Interviewer: What is the target?

Designer: A bacterial protein containing an RNA-binding S4 domain. The site is a largely greasy helix face, together with a neighbouring strand and loops bearing charged residues.

Interviewer: The target sequence is: MRLDKYLQVTGLIKRRALANEACKLGLVKVNGVAAKATREVGVDDVIDISLARREMSIKVLQLISGNSLKKTIRHEYFSVLKDVEKTVVDDFWQDNPDE

The starting binder, a nanobody numbered sequentially along its chain, is: EVQLQASGGGLVQAGGSLRLSCAASGRTDDIDTMAWFRQAPGKEREFVTAILLEFGVKSYTDSVKGRFTISRDNAKNTVYLEMNSLKPEDTAVYYCATSDSPSKELVRRPGIYDYWGQGTQVTVSS

This is the structural model for those sequences.
């Protein structure tokens, strides 16, 4: 399964166009190396995803054969190694009302 | 179905600062990119900056790099343009726009933007 489809099917990135662009921007790494959207996903691959508000790492446990993956069974197909939320856009609260 | 309200323009001396705001309302879930364009009298509308909302990736036209900063407020569907070290050549009507395209390569093209604000005037005196 292509990396961009994998990211969409797992729900890690909401839409395939977004997943494809994330790969083009170098925001997705497979086994520590920036990966193209066309890279085939394999068992034991470690996928790192950097988004504006989230850093994630997952390990592939099983290959996916369908077009979607239910949330209740995701733990059978990949494990979450890291999921860190980022806080953004607090500068406007501090800069403008210095009175 | 997206409404954009741009504000924050005004008259400022060269070297001064302004902050523009663009508030999006309506069907905002499909917005992937927000941008600022500007149009000086007698000139074509030109790209200033954009942000890819999902990734936080920003793009700036060369003439504003280091002086202008685009940012967003998650809670309000609002983007801002912080303009510092303003020059007379920054004088223009500033327009905000939104697109459902996530492509960094296309963000400079006005044709990808489906919704536009009314614009806000920025005037920089020498």
């Amino acid at each position: 399964m292509r990396l961009d489809k994998y990211l969409q099917v797992t729900g890690l990135i909401k839409r395939r166009a977004l997943a494809n662009e994330a790969c083009k921007l170098g925001l997705v790494k497979v086994n520590g190396v920036a990966a193209k959207a066309t890279r085939e996903v394999g068992v034991d691959d470690v996928i790192d995803i950097s988004l504006a508000r989230r850093e994630m790492s997952i390990k592939v446990l099983q290959l996916i054969s369908g077009n979607s993956l239910k949330k209740t069974i995701r733990h059978e197909y990949f494990s979450v190694l890291k999921d860190v939320e980022k806080t953004v856009v607090d500068d406007f609260w501090q800069d403008n009302p210095d009175e | 179905e997206v409404q954009l309200q741009a504000s924050g323009g005004g008259l400022v001396q060269a070297g001064g600062s302004l902050r523009l705001s663009c508030a999006a309302s309506g069907r905002t879930d499909d917005i992937d990119t927000m941008a600022w364009f500007r149009q000086a009298p007698g000139k074509e509308r030109e790209f200033v900056t954009a942000i890819l909302l999902e990734f936080g990736v920003k793009s700036y036209t060369d003439s504003v790099k280091g002086r202008f900063t685009i940012s967003r407020d998650n809670a309000k569907n609002t983007v801002y343009l912080e303009m510092n070290s303003l020059k007379p050549e920054d004088t223009a009507v500033y327009y905000c726009a939104t697109s459902d395209s996530p492509s960094k390569e296309l963000v400079r093209r006005p044709g990808i933007y489906d919704y536009w604000g009314q614009g806000t005037q920025v005037t920089v005196s020498s």

How much of this is experimental?

Designer: None. Every structure and every change in binding is computed, not measured.

Interviewer: In the first trial, binder Phe55 in CDR2 lies against target Leu18, Glu21, Ala22, Leu25, Leu27 and Leu51. Binder Lys104 in CDR3 rests on target Leu25 and makes a backbone hydrogen bond to Glu21. Does binding survive p.Phe55Ile with p.Lys104His intact?

Designer: No, it is predicted to weaken, and no reliable pose emerges. Isoleucine may cover that broad patch less well than a ring, but either mutation could be responsible.

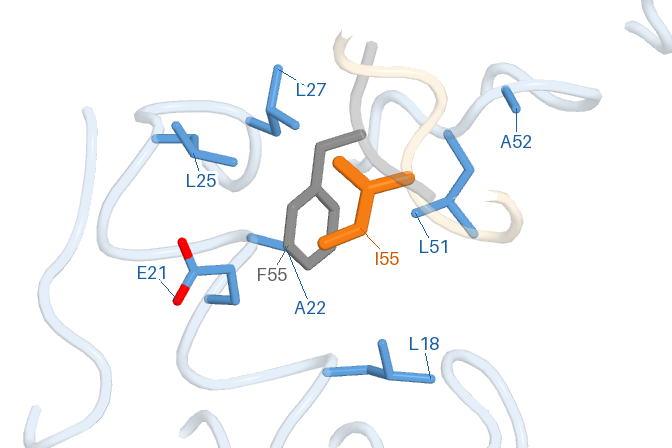
The p.Phe55Ile site with target Leu18, Leu25, Leu27 and Leu51, showing the old side chain in gray, the new in orange and target residues in blue. Dashes in these pictures mark polar contacts in a single prediction; only those that persist from model to model count as bonds in the text.

Interviewer: Binder Pro102 sits on target Ala17 and Leu18, while its CDR3 neighbour Ser103 grazes target Glu21. Would p.Pro102Leu with p.Ser103Leu disrupt binding?

Designer: Yes, predicted binding suffers, and the placement is uncertain. The leucines may crowd the helix, or the loop may miss proline's stiffness.

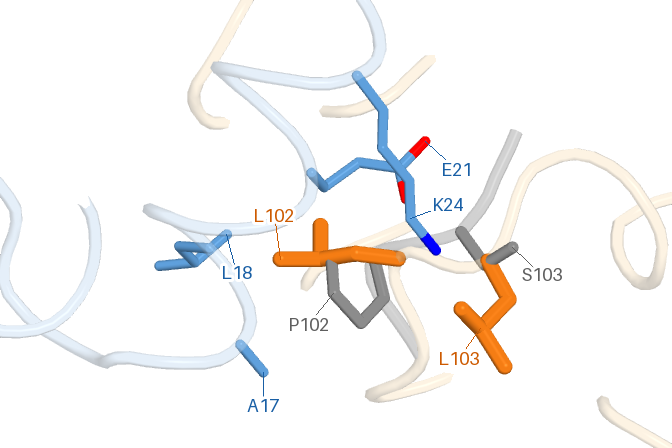
The p.Pro102Leu and p.Ser103Leu variant, laid onto the earlier pose, with target Ala17, Leu18 and Glu21.

Interviewer: Back to binder Lys104, against target Glu21 and Leu25. Does p.Lys104Tyr reduce binding?

Designer: No, it increases predicted binding and enters the parent sequence. Tyrosine keeps the same contacts, while the pose shifts and binder Asn74 loses its hydrogen bond to target Arg53. A flat ring probably covers Leu25 better than a flexible lysine.

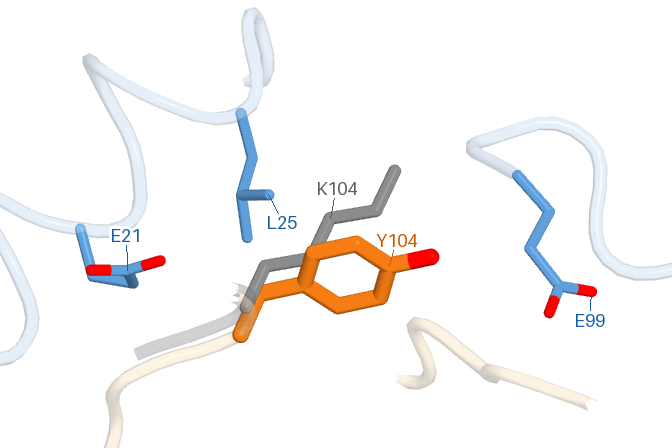
The p.Lys104Tyr site with target Glu21, Leu25 and Glu99.

Interviewer: Binder Val107 in CDR3 has no lasting contact with the target. State how p.Val107Ala alters the interaction.

Designer: The computed interaction is essentially unaltered, so the parent sequence stays. The pose moves, but alanine makes no stable contact either, which may explain the indifference.

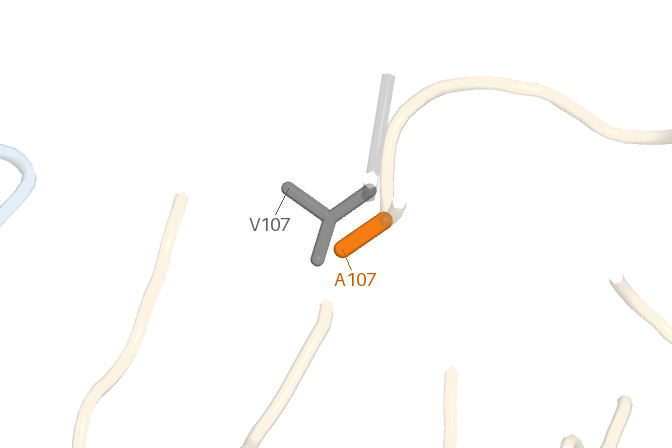
The p.Val107Ala site, with no target residue near enough to draw.

Interviewer: Binder Lys58 in CDR2 brushes target Asp91, and binder Tyr104 meets target Glu21 and Leu25. Tell me plainly whether p.Lys58Gly with p.Tyr104Arg helps or harms.

Designer: It harms predicted binding severely, leaving no dependable pose. Arginine gives up the ring over Leu25 and glycine may loosen CDR2, but their effects cannot be separated.

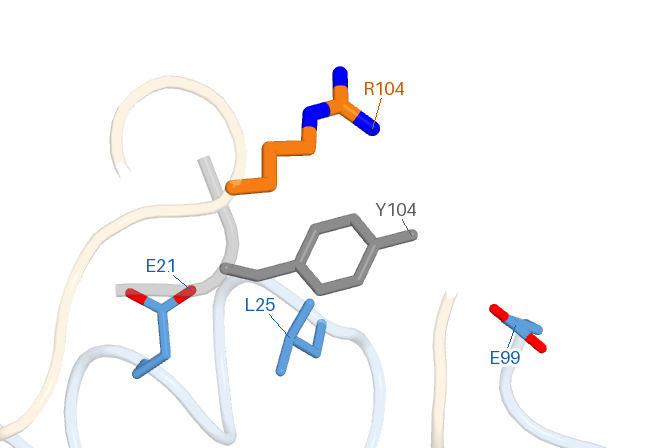
The p.Tyr104Arg site, laid onto the earlier pose, with target Glu21, Leu25 and Glu99.

Interviewer: Binder Leu106 and Pro110 in CDR3 make no steady contact. Does binding survive p.Leu106Arg with p.Pro110Glu intact?

Designer: Yes, and it is predicted to improve, so both join the parent sequence. Neither new residue engages the target, but in the shifted pose binder Lys58 forms a salt bridge with target Asp91, and binder Lys65 leans on target Trp93. The effect seems indirect, perhaps through loop shape, and neither mutation can take sole credit.

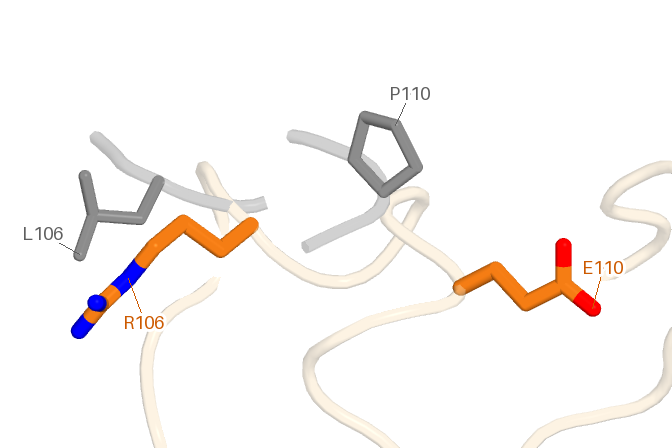
The p.Leu106Arg and p.Pro110Glu sites, with no target residue near enough to draw.

Interviewer: Binder Tyr104 still rests on target Leu25, with its backbone bond to Glu21. Would p.Tyr104Ser disrupt binding?

Designer: Yes, modelled binding weakens. Serine keeps that bond, adds another to Glu21 and touches target Trp93. But the pose shifts: binder positions 104 and 55 both leave Leu25, and binder Lys65 leaves Trp93. Covering Leu25 appears to be worth more than extra hydrogen bonding.

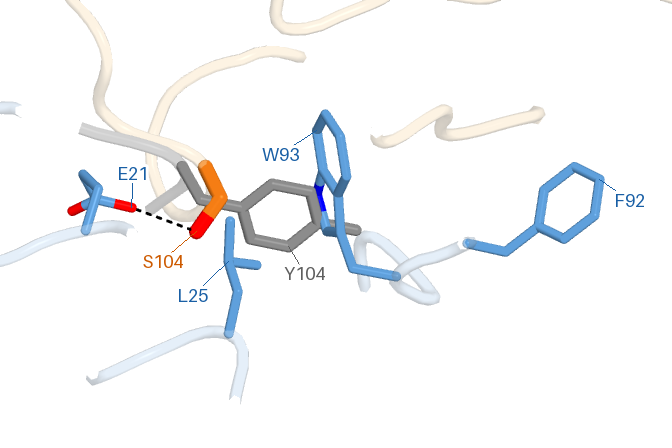
The p.Tyr104Ser site with target Glu21, Leu25, Phe92 and Trp93.

Interviewer: Binder Pro102 lies on target Ala17 and Leu18. Does p.Pro102Lys reduce binding?

Designer: Yes, sharply in the prediction, and the binder cannot be placed with confidence. A long, charged side chain probably suits this nonpolar spot less than proline's compact ring.

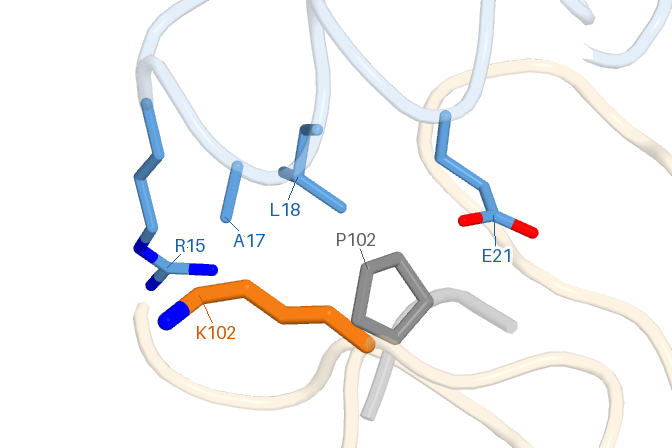
The p.Pro102Lys site with target Arg15, Ala17, Leu18 and Glu21.

Interviewer: Binder Lys58 now pairs with target Asp91, and binder Pro102 remains on target Ala17 and Leu18. State how p.Lys58Phe with p.Pro102Leu alters the interaction.

Designer: The predicted interaction is greatly diminished, with no trustworthy pose. Phenylalanine cannot form the salt bridge, and leucine removes proline's backbone constraint. Either could matter.

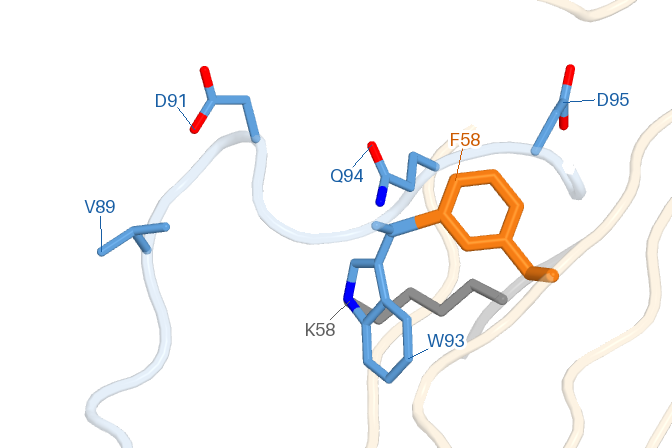
The p.Lys58Phe site with target Asp91, Trp93 and Gln94.

Interviewer: Binder Glu54 in CDR2 touches target Leu18 and hydrogen bonds to Ala52, backbone to backbone. Does p.Glu54Leu help or harm?

Designer: It helps predicted binding and is carried forward. Leucine keeps those contacts and also reaches target Leu51, although the pose shifts and binder Lys65 leaves target Trp93. A hydrocarbon side chain likely fits among leucines better than a carboxylate, which is costly to remove from water.

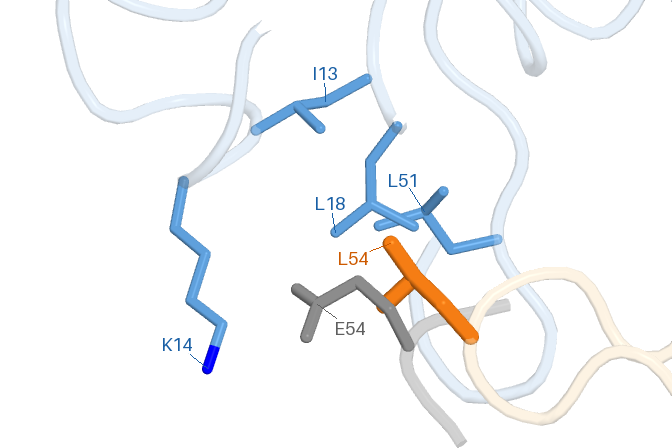
The p.Glu54Leu site with target Ile13, Lys14, Leu18 and Leu51.

Interviewer: Binder Gly56 in CDR2 skims target Ala52, and binder Lys58 has no steady partner in the current pose. Does binding survive p.Gly56Phe with p.Lys58Trp intact?

Designer: No, it is predicted to weaken greatly. Phenylalanine meets target Ala52 and Val88, while tryptophan lies against target Asn96 with a backbone hydrogen bond to it. These added contacts don't explain the loss, though the loop may need glycine's freedom.

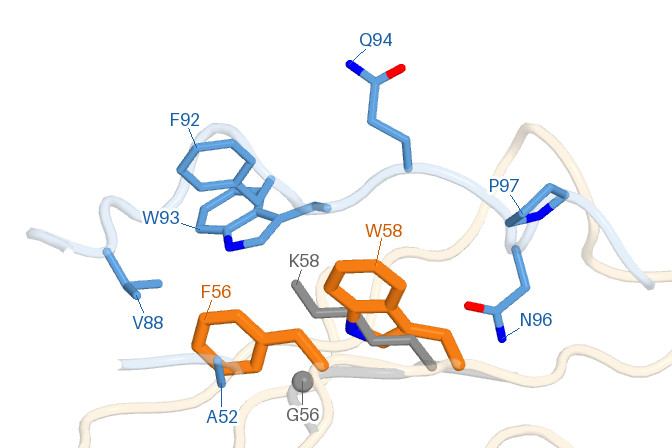
The p.Gly56Phe and p.Lys58Trp sites with target Ala52, Val88 and Asn96.

Interviewer: Binder Leu54 contacts target Leu18, Leu51 and the Ala52 backbone, and binder Phe55 covers the patch from target Leu18 to Leu27, plus Leu51. Would p.Leu54Gln with p.Phe55Tyr disrupt binding?

Designer: Yes, heavily in the prediction, and no convincing pose remains. Both bring polar groups to a greasy surface, a plausible cause, although their shares are unknown.

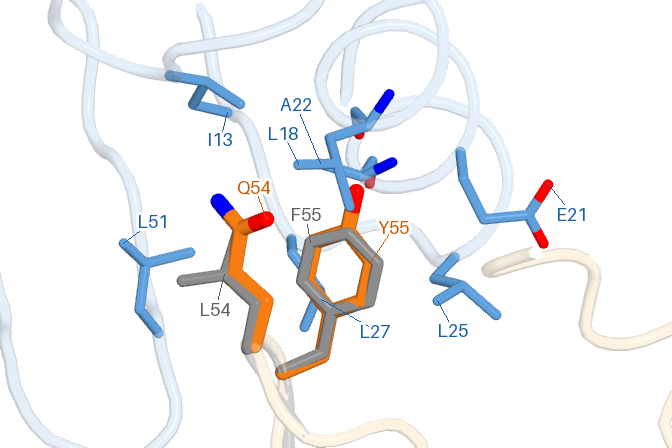
The p.Leu54Gln and p.Phe55Tyr variant, laid onto the earlier pose, with target Leu18, Leu25, Leu27 and Leu51.

Interviewer: Consider binder Pro102 again, on target Ala17 and Leu18. Does p.Pro102Asn reduce binding?

Designer: Yes, the predicted drop is large. Asparagine keeps Leu18 but loses Ala17, and the pose shifts. Binder Val57 gains target Leu27, but binder Asp32 loses its salt bridge to target Arg15, Leu54 comes off target Leu51, and Phe55 comes off target Leu18. That spread suggests proline helps seat the whole binder.

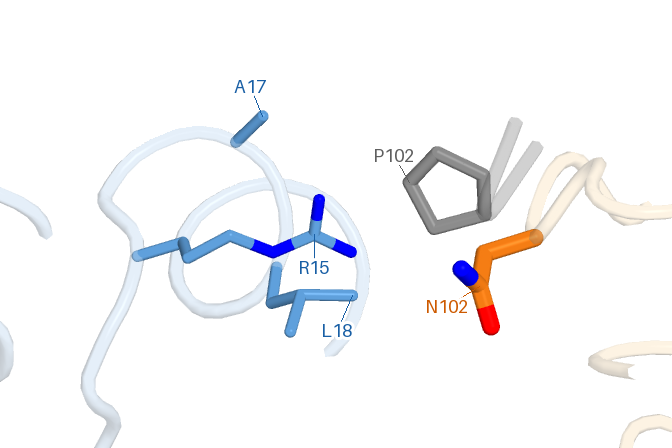
The p.Pro102Asn site with target Arg15, Ala17 and Leu18.

Interviewer: In the parent sequence, binder Asp32 in CDR1 forms that salt bridge with target Arg15. State how p.Asp32Lys alters the interaction.

Designer: The modelled interaction is much diminished. The bridge goes, lysine settles against target Leu18, and binder Pro102 slips off target Ala17 as the pose moves. Reversing the charge likely turns attraction to Arg15 into repulsion.

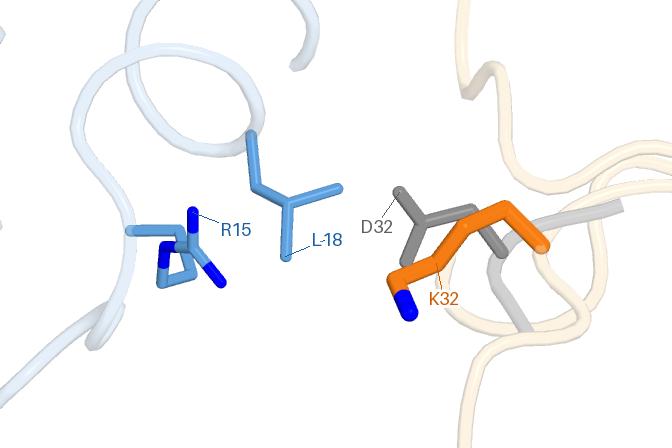
The p.Asp32Lys site with target Arg15 and Leu18.

Interviewer: Binder Ser59 in CDR2 has no regular target partner. Tell me plainly whether p.Ser59Asn helps or harms.

Designer: Neither, really, by the prediction, so serine stays. Asparagine finds no partner either, and a polar exchange outside the contact surface presumably matters little.

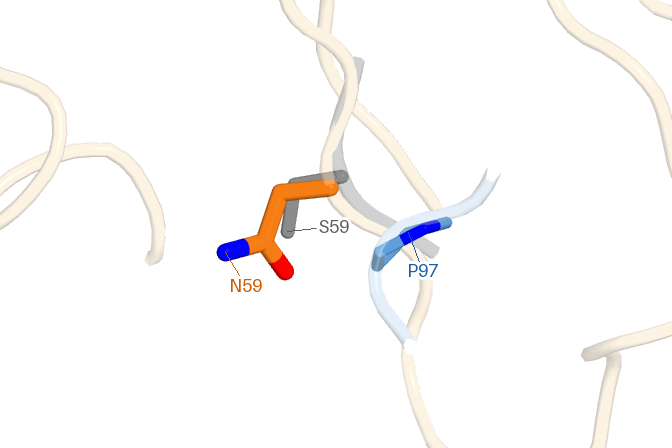
The p.Ser59Asn site with target Pro97.

Interviewer: Binder Leu52 in CDR2 only just reaches target Leu25. Does binding survive p.Leu52Tyr intact?

Designer: No, predicted binding falls steeply, and the pose is unresolved. So light a contact hardly explains that, but the larger ring may crowd the neighbouring binder loops.

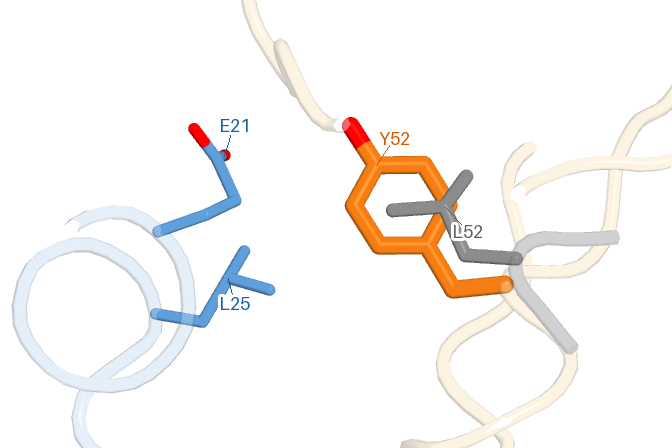
The p.Leu52Tyr site with target Glu21 and Leu25.

Interviewer: Binder Ser103 grazes target Glu21. Would p.Ser103Tyr disrupt binding?

Designer: Yes, it is predicted to weaken it. Tyrosine merely brushes target Ala17 and Glu21, while the pose shifts and binder Lys58 meets target Gln94. The added bulk may displace the loop without gaining useful packing.

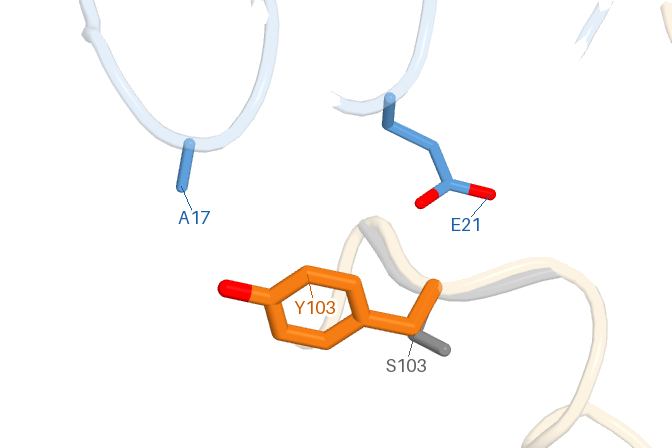
The p.Ser103Tyr site with target Ala17 and Glu21.

Interviewer: With binder Pro102 still on target Ala17 and Leu18, does p.Pro102Asp reduce binding?

Designer: Yes, computed binding drops greatly, without a credible pose. Positive, neutral and negative replacements have each fared badly, so proline's shape and rigidity probably matter more than charge.

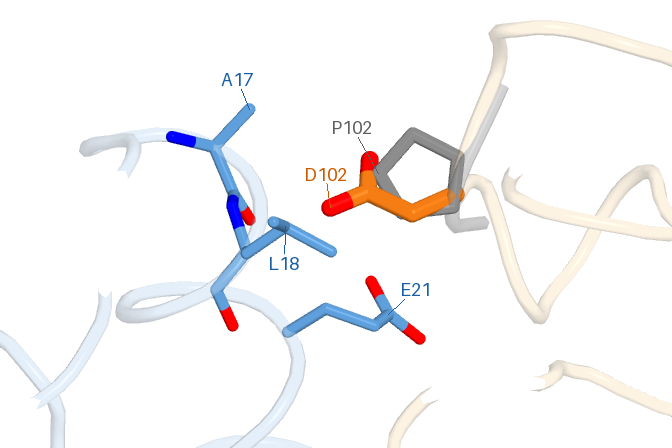
The p.Pro102Asp variant, laid onto the earlier pose, with target Ala17, Leu18 and Glu21.

Interviewer: Binder Leu54 touches target Leu18 and Leu51 and bonds to the Ala52 backbone. State how p.Leu54Ile alters the interaction.

Designer: The predicted interaction is diminished. In a shifted pose, isoleucine keeps Leu51 and the backbone bond but loses Leu18. It is similarly greasy but branches nearer the backbone, so shape appears to count too.

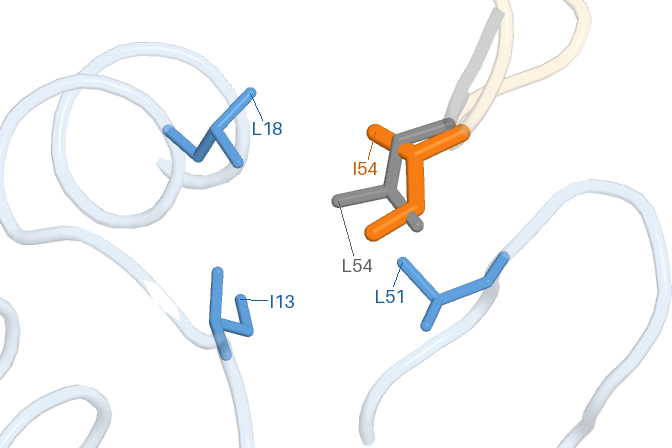
The p.Leu54Ile site with target Ile13, Leu18 and Leu51.

Interviewer: Which design comes out best overall?

Designer: The one carrying p.Glu54Leu, p.Lys104Tyr, p.Leu106Arg and p.Pro110Glu. Its predicted binding is far better than the starting design's, with moderate confidence in the modelled interface.

Its sequence is: EVQLQASGGGLVQAGGSLRLSCAASGRTDDIDTMAWFRQAPGKEREFVTAILLLFGVKSYTDSVKGRFTISRDNAKNTVYLEMNSLKPEDTAVYYCATSDSPSYERVRREGIYDYWGQGTQVTVSS

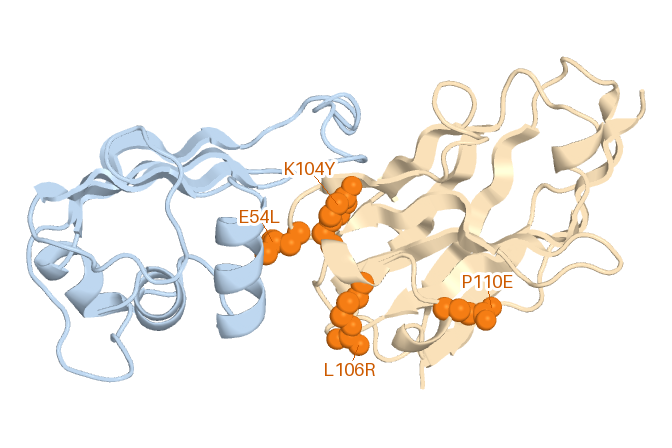
The whole final complex, with the target pale blue, the binder pale orange and side chains that differ from the start as orange spheres.

Interviewer: So what does this target want from a binder?

Designer: The predictions favor well-fitted nonpolar cover for its leucines. In the binder, that means leucine at 54, spanning target Leu18 and Leu51 with its backbone bonded to Ala52, and tyrosine at 104, lying on target Leu25 with its backbone bonded to Glu21. Phe55 makes the broadest contact, though it never changes alone in these trials. The predictions also favor a rigid proline at 102 against target Ala17 and Leu18, and a negative charge at 32 opposite target Arg15. Binder Arg106 and Glu110 are favored as a pair, apparently indirectly, while positions 59 and 107 tolerate the modest changes tried.

They argue against replacing binder Pro102, reversing the charge at 32, shrinking 104 to serine, putting isoleucine at 54 or putting tyrosine at 52 or 103. On evidence from paired mutations only, they also disfavor adding polar groups at 54 and 55, or large rings at 56 and 58.